Client: Which surface does my 70-residue minibinder cover on this DUF6083 domain-containing protein from an unclassified Streptomyces?

The target is: MTTTAVAVAGTYSEDATCPSCGLPGELWTTPTDEHVLLESNDPAAPLRVGAVPGPYRWIIMGHRAHPAPEAADLTAVCHVSHAAVCPRMPLGSVPPSLLRRRRLNEARYECARLTCDANE

The starting binder is: MEAYVRRFYRLLKQEYYDDALELVILMMRKFKNSKESRRIIVRQFPIVEPLMKAAGYFGNGADARRRRAQ

Predicted complex (target, then binder):
Amino acid sequence: MTTTAVAVAGTYSEDATCPSCGLPGELWTTPTDEHVLLESNDPAAPLRVGAVPGPYRWIIMGHRAHPAPEAADLTAVCHVSHAAVCPRMPLGSVPPSLLRRRRLNEARYECARLTCDANE
Amino acid sequence: MEAYVRRFYRLLKQEYYDDALELVILMMRKFKNSKESRRIIVRQFPIVEPLMKAAGYFGNGADARRRRAQ
Repeated sequence: MTTTAVAVAGTYSEDATCPSCGLPGELWTTPTDEHVLLESNDPAAPLRVGAVPGPYRWIIMGHRAHPAPEAADLTAVCHVSHAAVCPRMPLGSVPPSLLRRRRLNEARYECARLTCDANE
Repeated sequence: MEAYVRRFYRLLKQEYYDDALELVILMMRKFKNSKESRRIIVRQFPIVEPLMKAAGYFGNGADARRRRAQ
């Protein structure tokens, strides 16, 4: 089997935007053929299980996104649902371990709005 | 605005990137109705995320490498 076909993990996800805030993410298919928008991972600095509370934790297996609420290996790579860190989500609803990402997304959202206005 | 920009770079120099992020969000909201301020702010924000990544803010736990202003 050629390495190029295996190396394209992103082929099983789509770039998409959140309908509420417009920020980009990765749209993945679940085992039940539903869709979930996940925050993009930086391969140089991936999220790990210990940083993501169980209700918002996802892992990629078999080219699909699986909920992983009870993962045991705190150092394993995982993803967080965009919904947990969407800038339209109230700050009081955000788990403390995700606040940094939530605030970064808020800054991205506000910057995108200012950039649009600055082009006027 | 100049005072905010000076404070922003002071926070970056001290590696207080969470505080720098909070400050730029404040600036975006406070000065959203000034064209000149919007141009300045839009230029400043993209600096923060690469610095946070290089300092390990996103890798091994959201809280593990936080630095704060005194």

Consultant: Mainly a target helix running from R100 to about T115, where L104, A107, C111 and L114 form a nonpolar strip bordered by arginines and glutamates. The binder lays its second and third helices against it, and its tail reaches toward a target loop around P46 to R48. Every structure and binding effect here is inferred by computation, not observed.

Client: Were the binder to carry E22D/R29F/E49P/M52K, how would it fare against the starting design?

Consultant: Likely far worse, with no reliable pose. Binder E22 pairs with target R103, R29 with E106 and E110, and E49 with R108, while M52 rests against target R100. The edits shorten one charged partner, remove two, and put a proline in a helix and a positive charge beside an arginine. Any of these could be responsible.

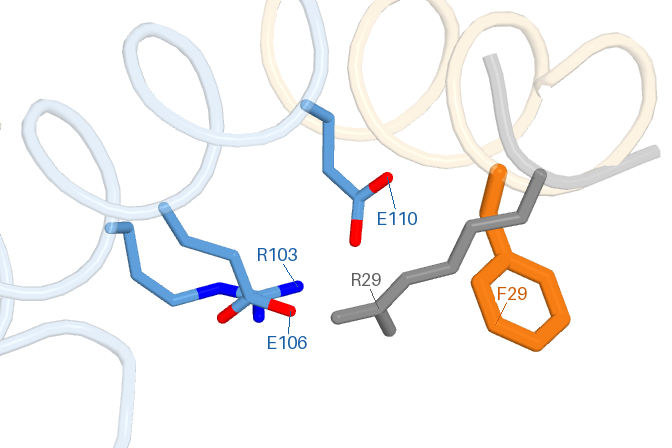
R29F overlaid on the earlier pose near target R103, E106 and E110, with the old side chain gray, the new one orange and the target's residues blue. In every panel, a dashed line is a polar contact in that particular model; some don't hold up in repeat predictions, and the text doesn't count them.

Client: What does F45K/Y57E/F58D/G59M do to binding?

Consultant: Decline, predicted to be large. Binder F45 lies on target L104, A107, R108 and C111, Y57 on R100, and F58 on R100, R101 and L104; G59 only grazes the target loop. Swapping three aromatic rings for charges probably strips away nonpolar packing, and no dependable complex emerges.

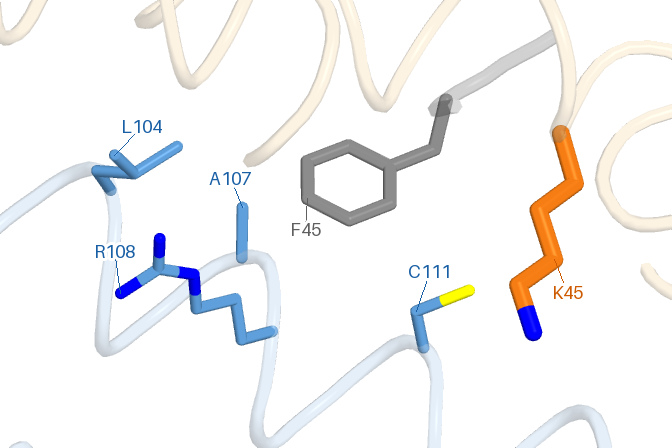
F45K overlaid on the earlier pose, with target L104, A107, R108 and C111.

Client: Would I25P/R29E/F45Y/A62S bind better or worse?

Consultant: Far worse, by prediction, and its placement is uncertain. Proline may distort the helix where binder I25 meets target R103 and A107. Binder E29 would face the target's acidic E106 and E110, and Y45 brings a hydroxyl to a largely nonpolar patch. Binder A62 has no lasting contact to lose. The edits' effects can't be separated.

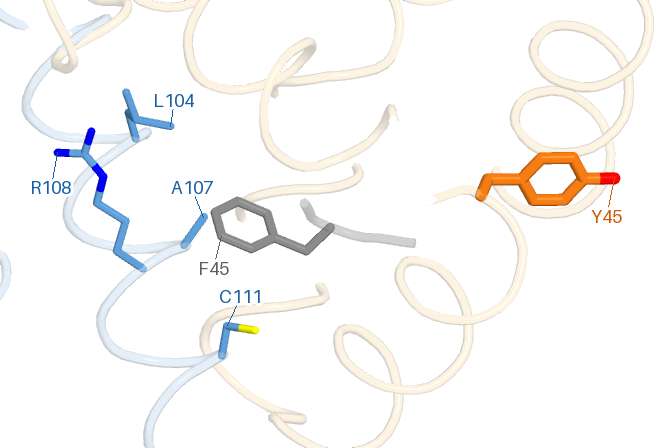
F45Y overlaid on the earlier pose, with target L104, A107, R108 and C111.

Client: With I25Y alone, would you call the binder stronger or weaker?

Consultant: Much weaker, as modelled, with no trustworthy pose. Binder I25 fits against target R103 and the small A107. An alanine lets helices approach closely, so I infer that tyrosine is too bulky for the space.

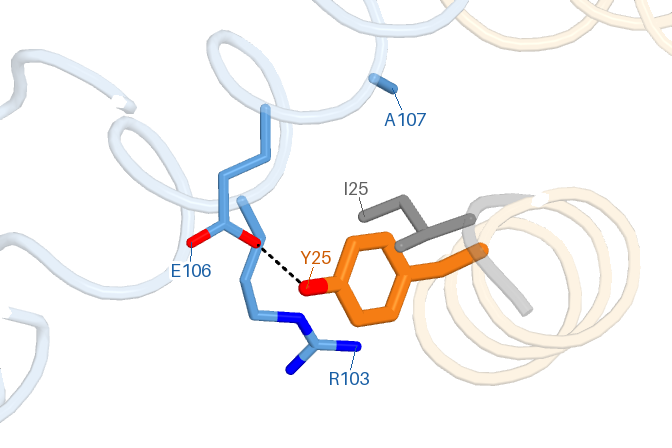
I25Y with target R103, E106 and A107.

Client: What happens to binding with I41V?

Consultant: It probably improves. Binder I41 only brushes target L114, and the smaller valine makes no consistent contact, so the contacts don't explain the gain. This variant becomes the best design so far, and I41V is carried forward.

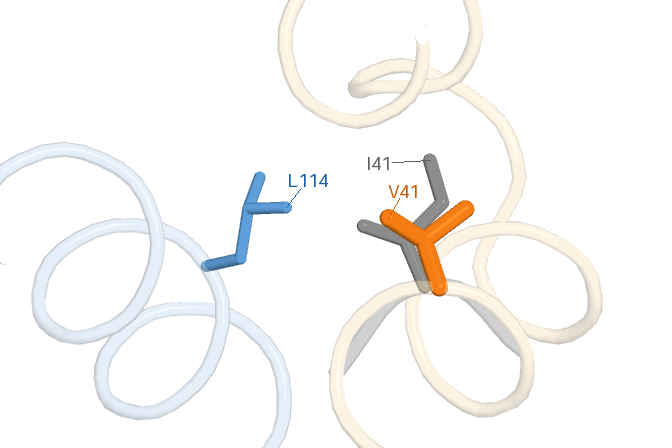
I41V with target L114.

Client: Were that design to carry N60D, how would it fare?

Consultant: Likely on par, so the edit isn't kept. Binder N60, in the tail, grazes target R48 and L74, and aspartate grazes only R48. The new negative charge forms no salt bridge with that arginine.

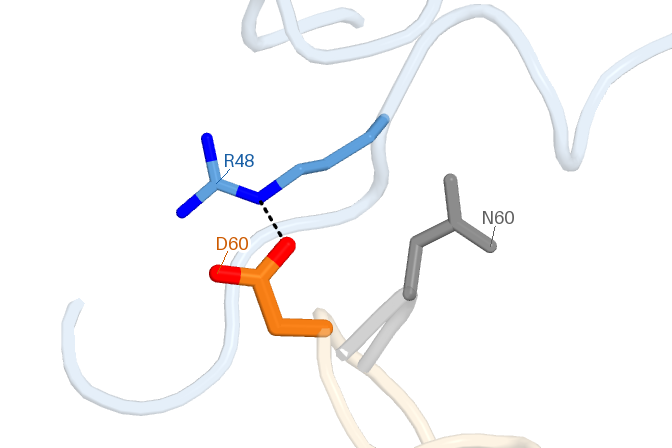
N60D near target R48, with the old binder overlaid on the new pose.

Client: What is the consequence of P46R/Y57L/N60D/R66P?

Consultant: Improvement, as computed. Binder D60 now makes a backbone-to-backbone hydrogen bond with target P46 and lies against L47, R48 and A51. Binder P66 removes a positive charge near target R100, while L57 still leans on R100 but lacks the old backbone hydrogen bond. The binder's new R46 just reaches target T115, and its K53 loses a salt bridge to target D42.

A better-seated tail and less repulsion may explain the gain, but no edit can take the credit, and N60D alone makes little difference. All four join I41V in the best design so far.

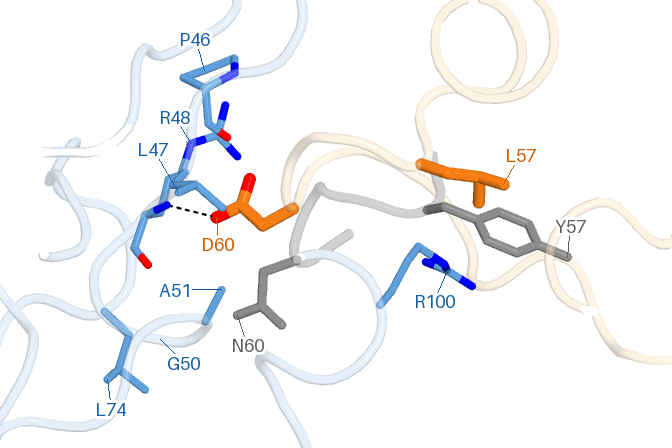
N60D and Y57L with target P46, L47, R48, A51 and R100.

Client: Would R38L bind better or worse than that?

Consultant: Worse, the prediction says, so R38 stays. This binder arginine lies along target L114 and E120, whereas leucine touches only L114; binder D60 also slips off target A51. Arginine's length and charge seem to suit the acidic end of the site.

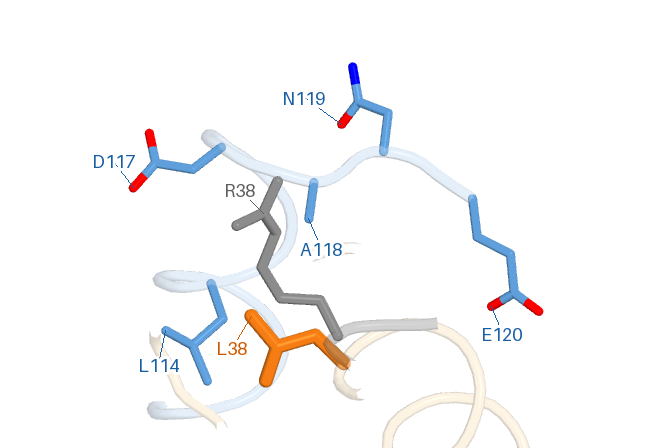
R38L with target L114, D117 and E120.

Client: Does I25L/K32N/Q44N/R65Q make a stronger or weaker binder?

Consultant: Neither; it is expected to be comparable, and isn't adopted. Binder L25 touches target R103, E106 and A107 just as isoleucine does, which suggests a similar aliphatic side chain fits. Binder position 32 skims target L114 either way, and 44 and 65 remain without regular contacts.

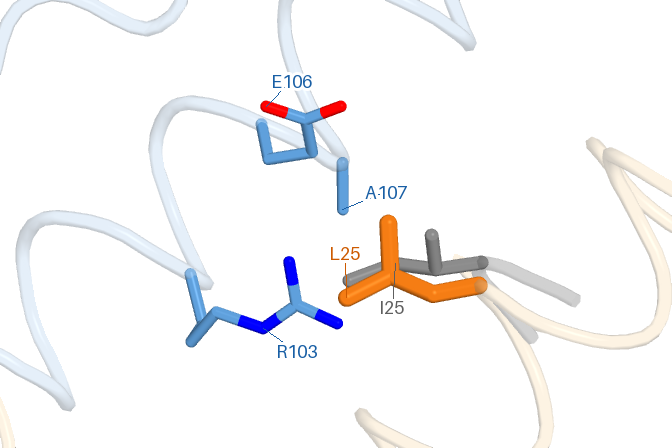
I25L with target R103, E106 and A107.

Client: What happens to binding with L21W/R29K/F45W/F58Y?

Consultant: It probably deteriorates sharply, leaving no credible pose. Binder L21, F45 and F58 all meet target L104, so enlarging them together may crowd it. Lysine keeps the charge of binder R29, but may not bridge target E106 and E110 as well.

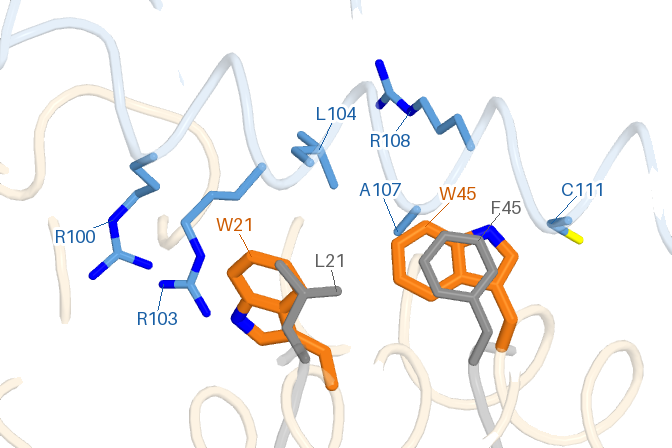
F45W and L21W with target R103, L104, A107, R108 and C111.

Client: How would G61W fare against the best design so far?

Consultant: Likely level with it, and glycine stays. Neither residue at this binder tail position holds a contact with the target, so the large ring seems to add no useful packing. Elsewhere binder M28 picks up target A107, to no evident benefit.

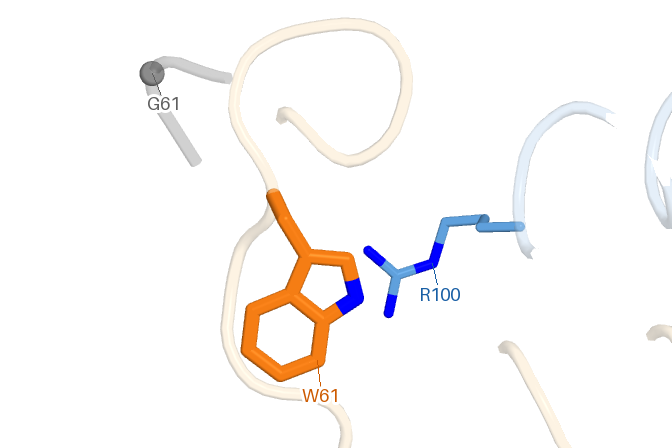
G61W near target R100, with the old binder overlaid on the new pose.

Client: What effect does D60N have?

Consultant: None, or nearly none, by prediction, so D60 remains. Asparagine gives up the binder's backbone hydrogen bond to target P46 and its packing on L47 and R48, and only brushes A51. Since losing these costs so little, they are unlikely to explain the earlier gain by themselves.

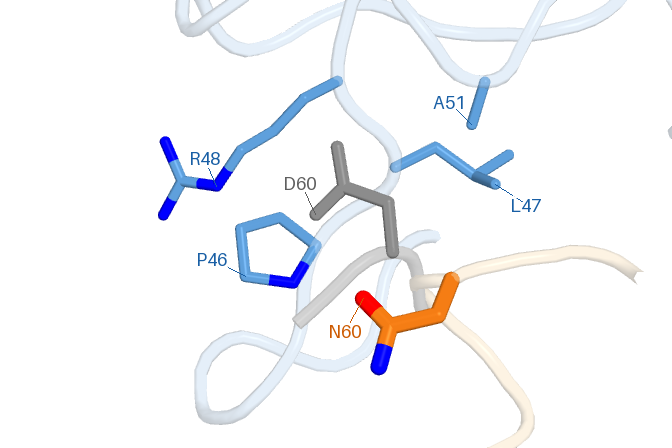
D60N with target P46, L47, R48 and A51.

Client: Would L21A/I25T/F45M/R46V bind better or worse?

Consultant: Much worse in the model, with no settled pose. Binder L21, I25 and F45 together cover the target helix from R103 to C111. Alanine is smaller, threonine more polar and methionine more flexible than what each replaces, plausibly loosening that core. Binder R46 has only its light touch on target T115 to lose.

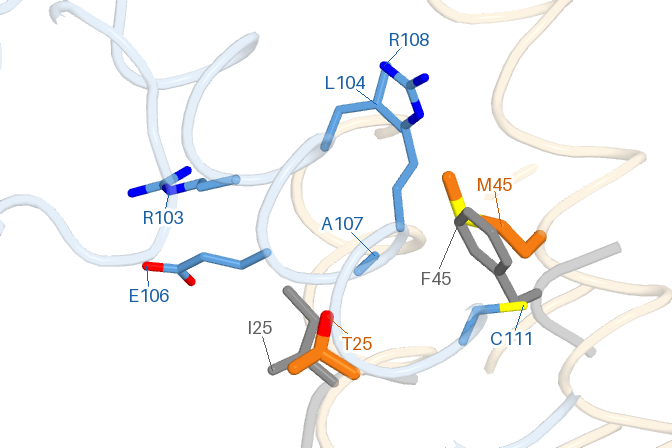
F45M and I25T with target R103, L104, E106, A107, R108 and C111.

Client: Would you call L21A/K35E/R38E/F45K stronger or weaker?

Consultant: Far weaker, as computed, and it can't be placed reliably. Binder A21 and K45 would take nonpolar cover off target L104, with the lysine close to target R108. Binder E38 would put an acid by target E120, while K35 has no regular partner. Lost packing and repulsion may both contribute.

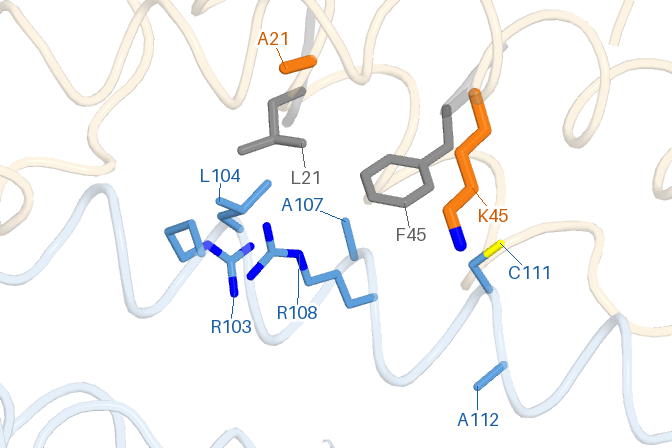
F45K and L21A overlaid on the earlier pose, with target R103, L104, A107, R108 and C111.

Client: What happens to binding with I25G/K32N/E49W/F58H?

Consultant: It probably falls steeply, and the pose is in doubt. Glycine removes the binder side chain covering target A107, tryptophan removes the charge pairing with target R108, and histidine is a more polar neighbor for target L104. K32N, tolerated in an earlier variant, is the least likely cause.

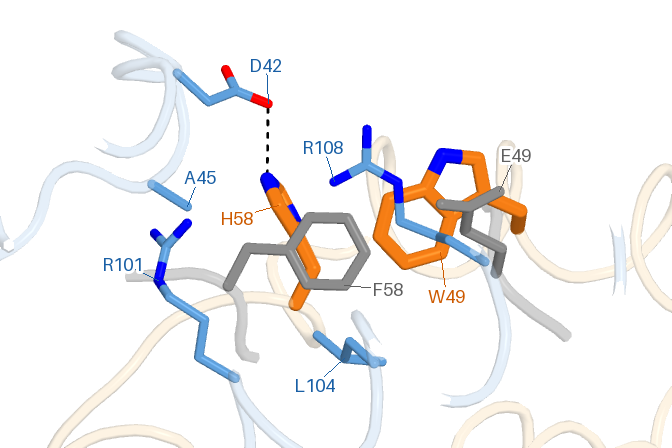
F58H and E49W with target D42, A45, R101, L104 and R108.

Client: Were the binder to carry I25E, how would it fare?

Consultant: Likely far worse. The glutamate gains a salt bridge with target R103 and still touches A107, but sits near the like charge of target E106. Binder R29 loses its bridge to E106, and binder L21 loses target L104. One new ion pair apparently can't repay putting a charge in this snug, nonpolar spot.

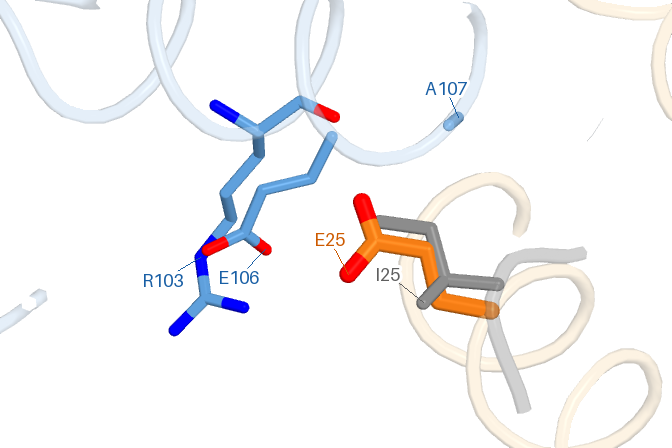
I25E with target R103, E106 and A107.

Client: What does F45L/E49D/M52Q/D60G do?

Consultant: Decline, and a large one is predicted, with no convincing pose. Leucine offers less surface than binder F45 to the patch around target A107, aspartate may fall short of target R108, and glutamine makes the contact with target R100 more polar. Glycine may loosen the tail's hold on the target loop. No single cause stands out.

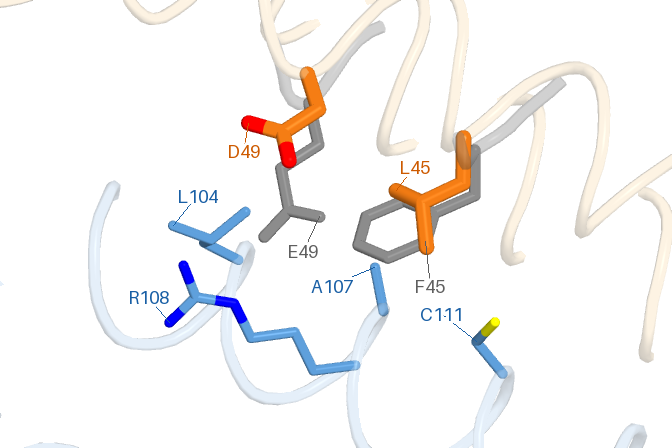
F45L and E49D overlaid on the earlier pose, with target L104, A107, R108 and C111.

Client: Which design comes out best overall?

Consultant: The one carrying I41V/P46R/Y57L/N60D/R66P. It is predicted to bind far better than the start, and its modelled interface is well defined.

Its sequence is: MEAYVRRFYRLLKQEYYDDALELVILMMRKFKNSKESRRIVVRQFRIVEPLMKAAGLFGDGADARPRRAQ

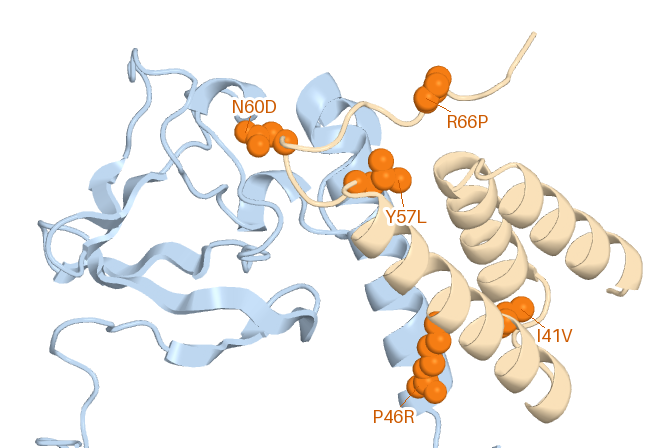
The final complex, with the target pale blue, the binder pale orange and side chains that differ from the start as orange spheres.

Client: What does this target want from a binder?

Consultant: The predictions favor nonpolar cover for the target's L104, A107, C111 and L114, supplied by binder L21, I25, M28, V42, F45 and F58. Position 25 suits isoleucine or leucine, but not tyrosine or glutamate. Phenylalanine is the safest choice at 45: every variant replacing it does far worse, though always alongside other edits.

Around that core, they favor complementary charges: binder D18, E22 and E49 against target R100, R103 and R108, binder R29 against E106 and E110, and a long arginine at 38 reaching E120. Only the last is tested on its own. Binder M52 and L57 cover target R100, and the tail tolerates aspartate or asparagine at 60.

The gains come from the edges of the interface, with the core left intact. In that core, the predictions argue against added charge, extra bulk, much smaller side chains and helix-breaking residues.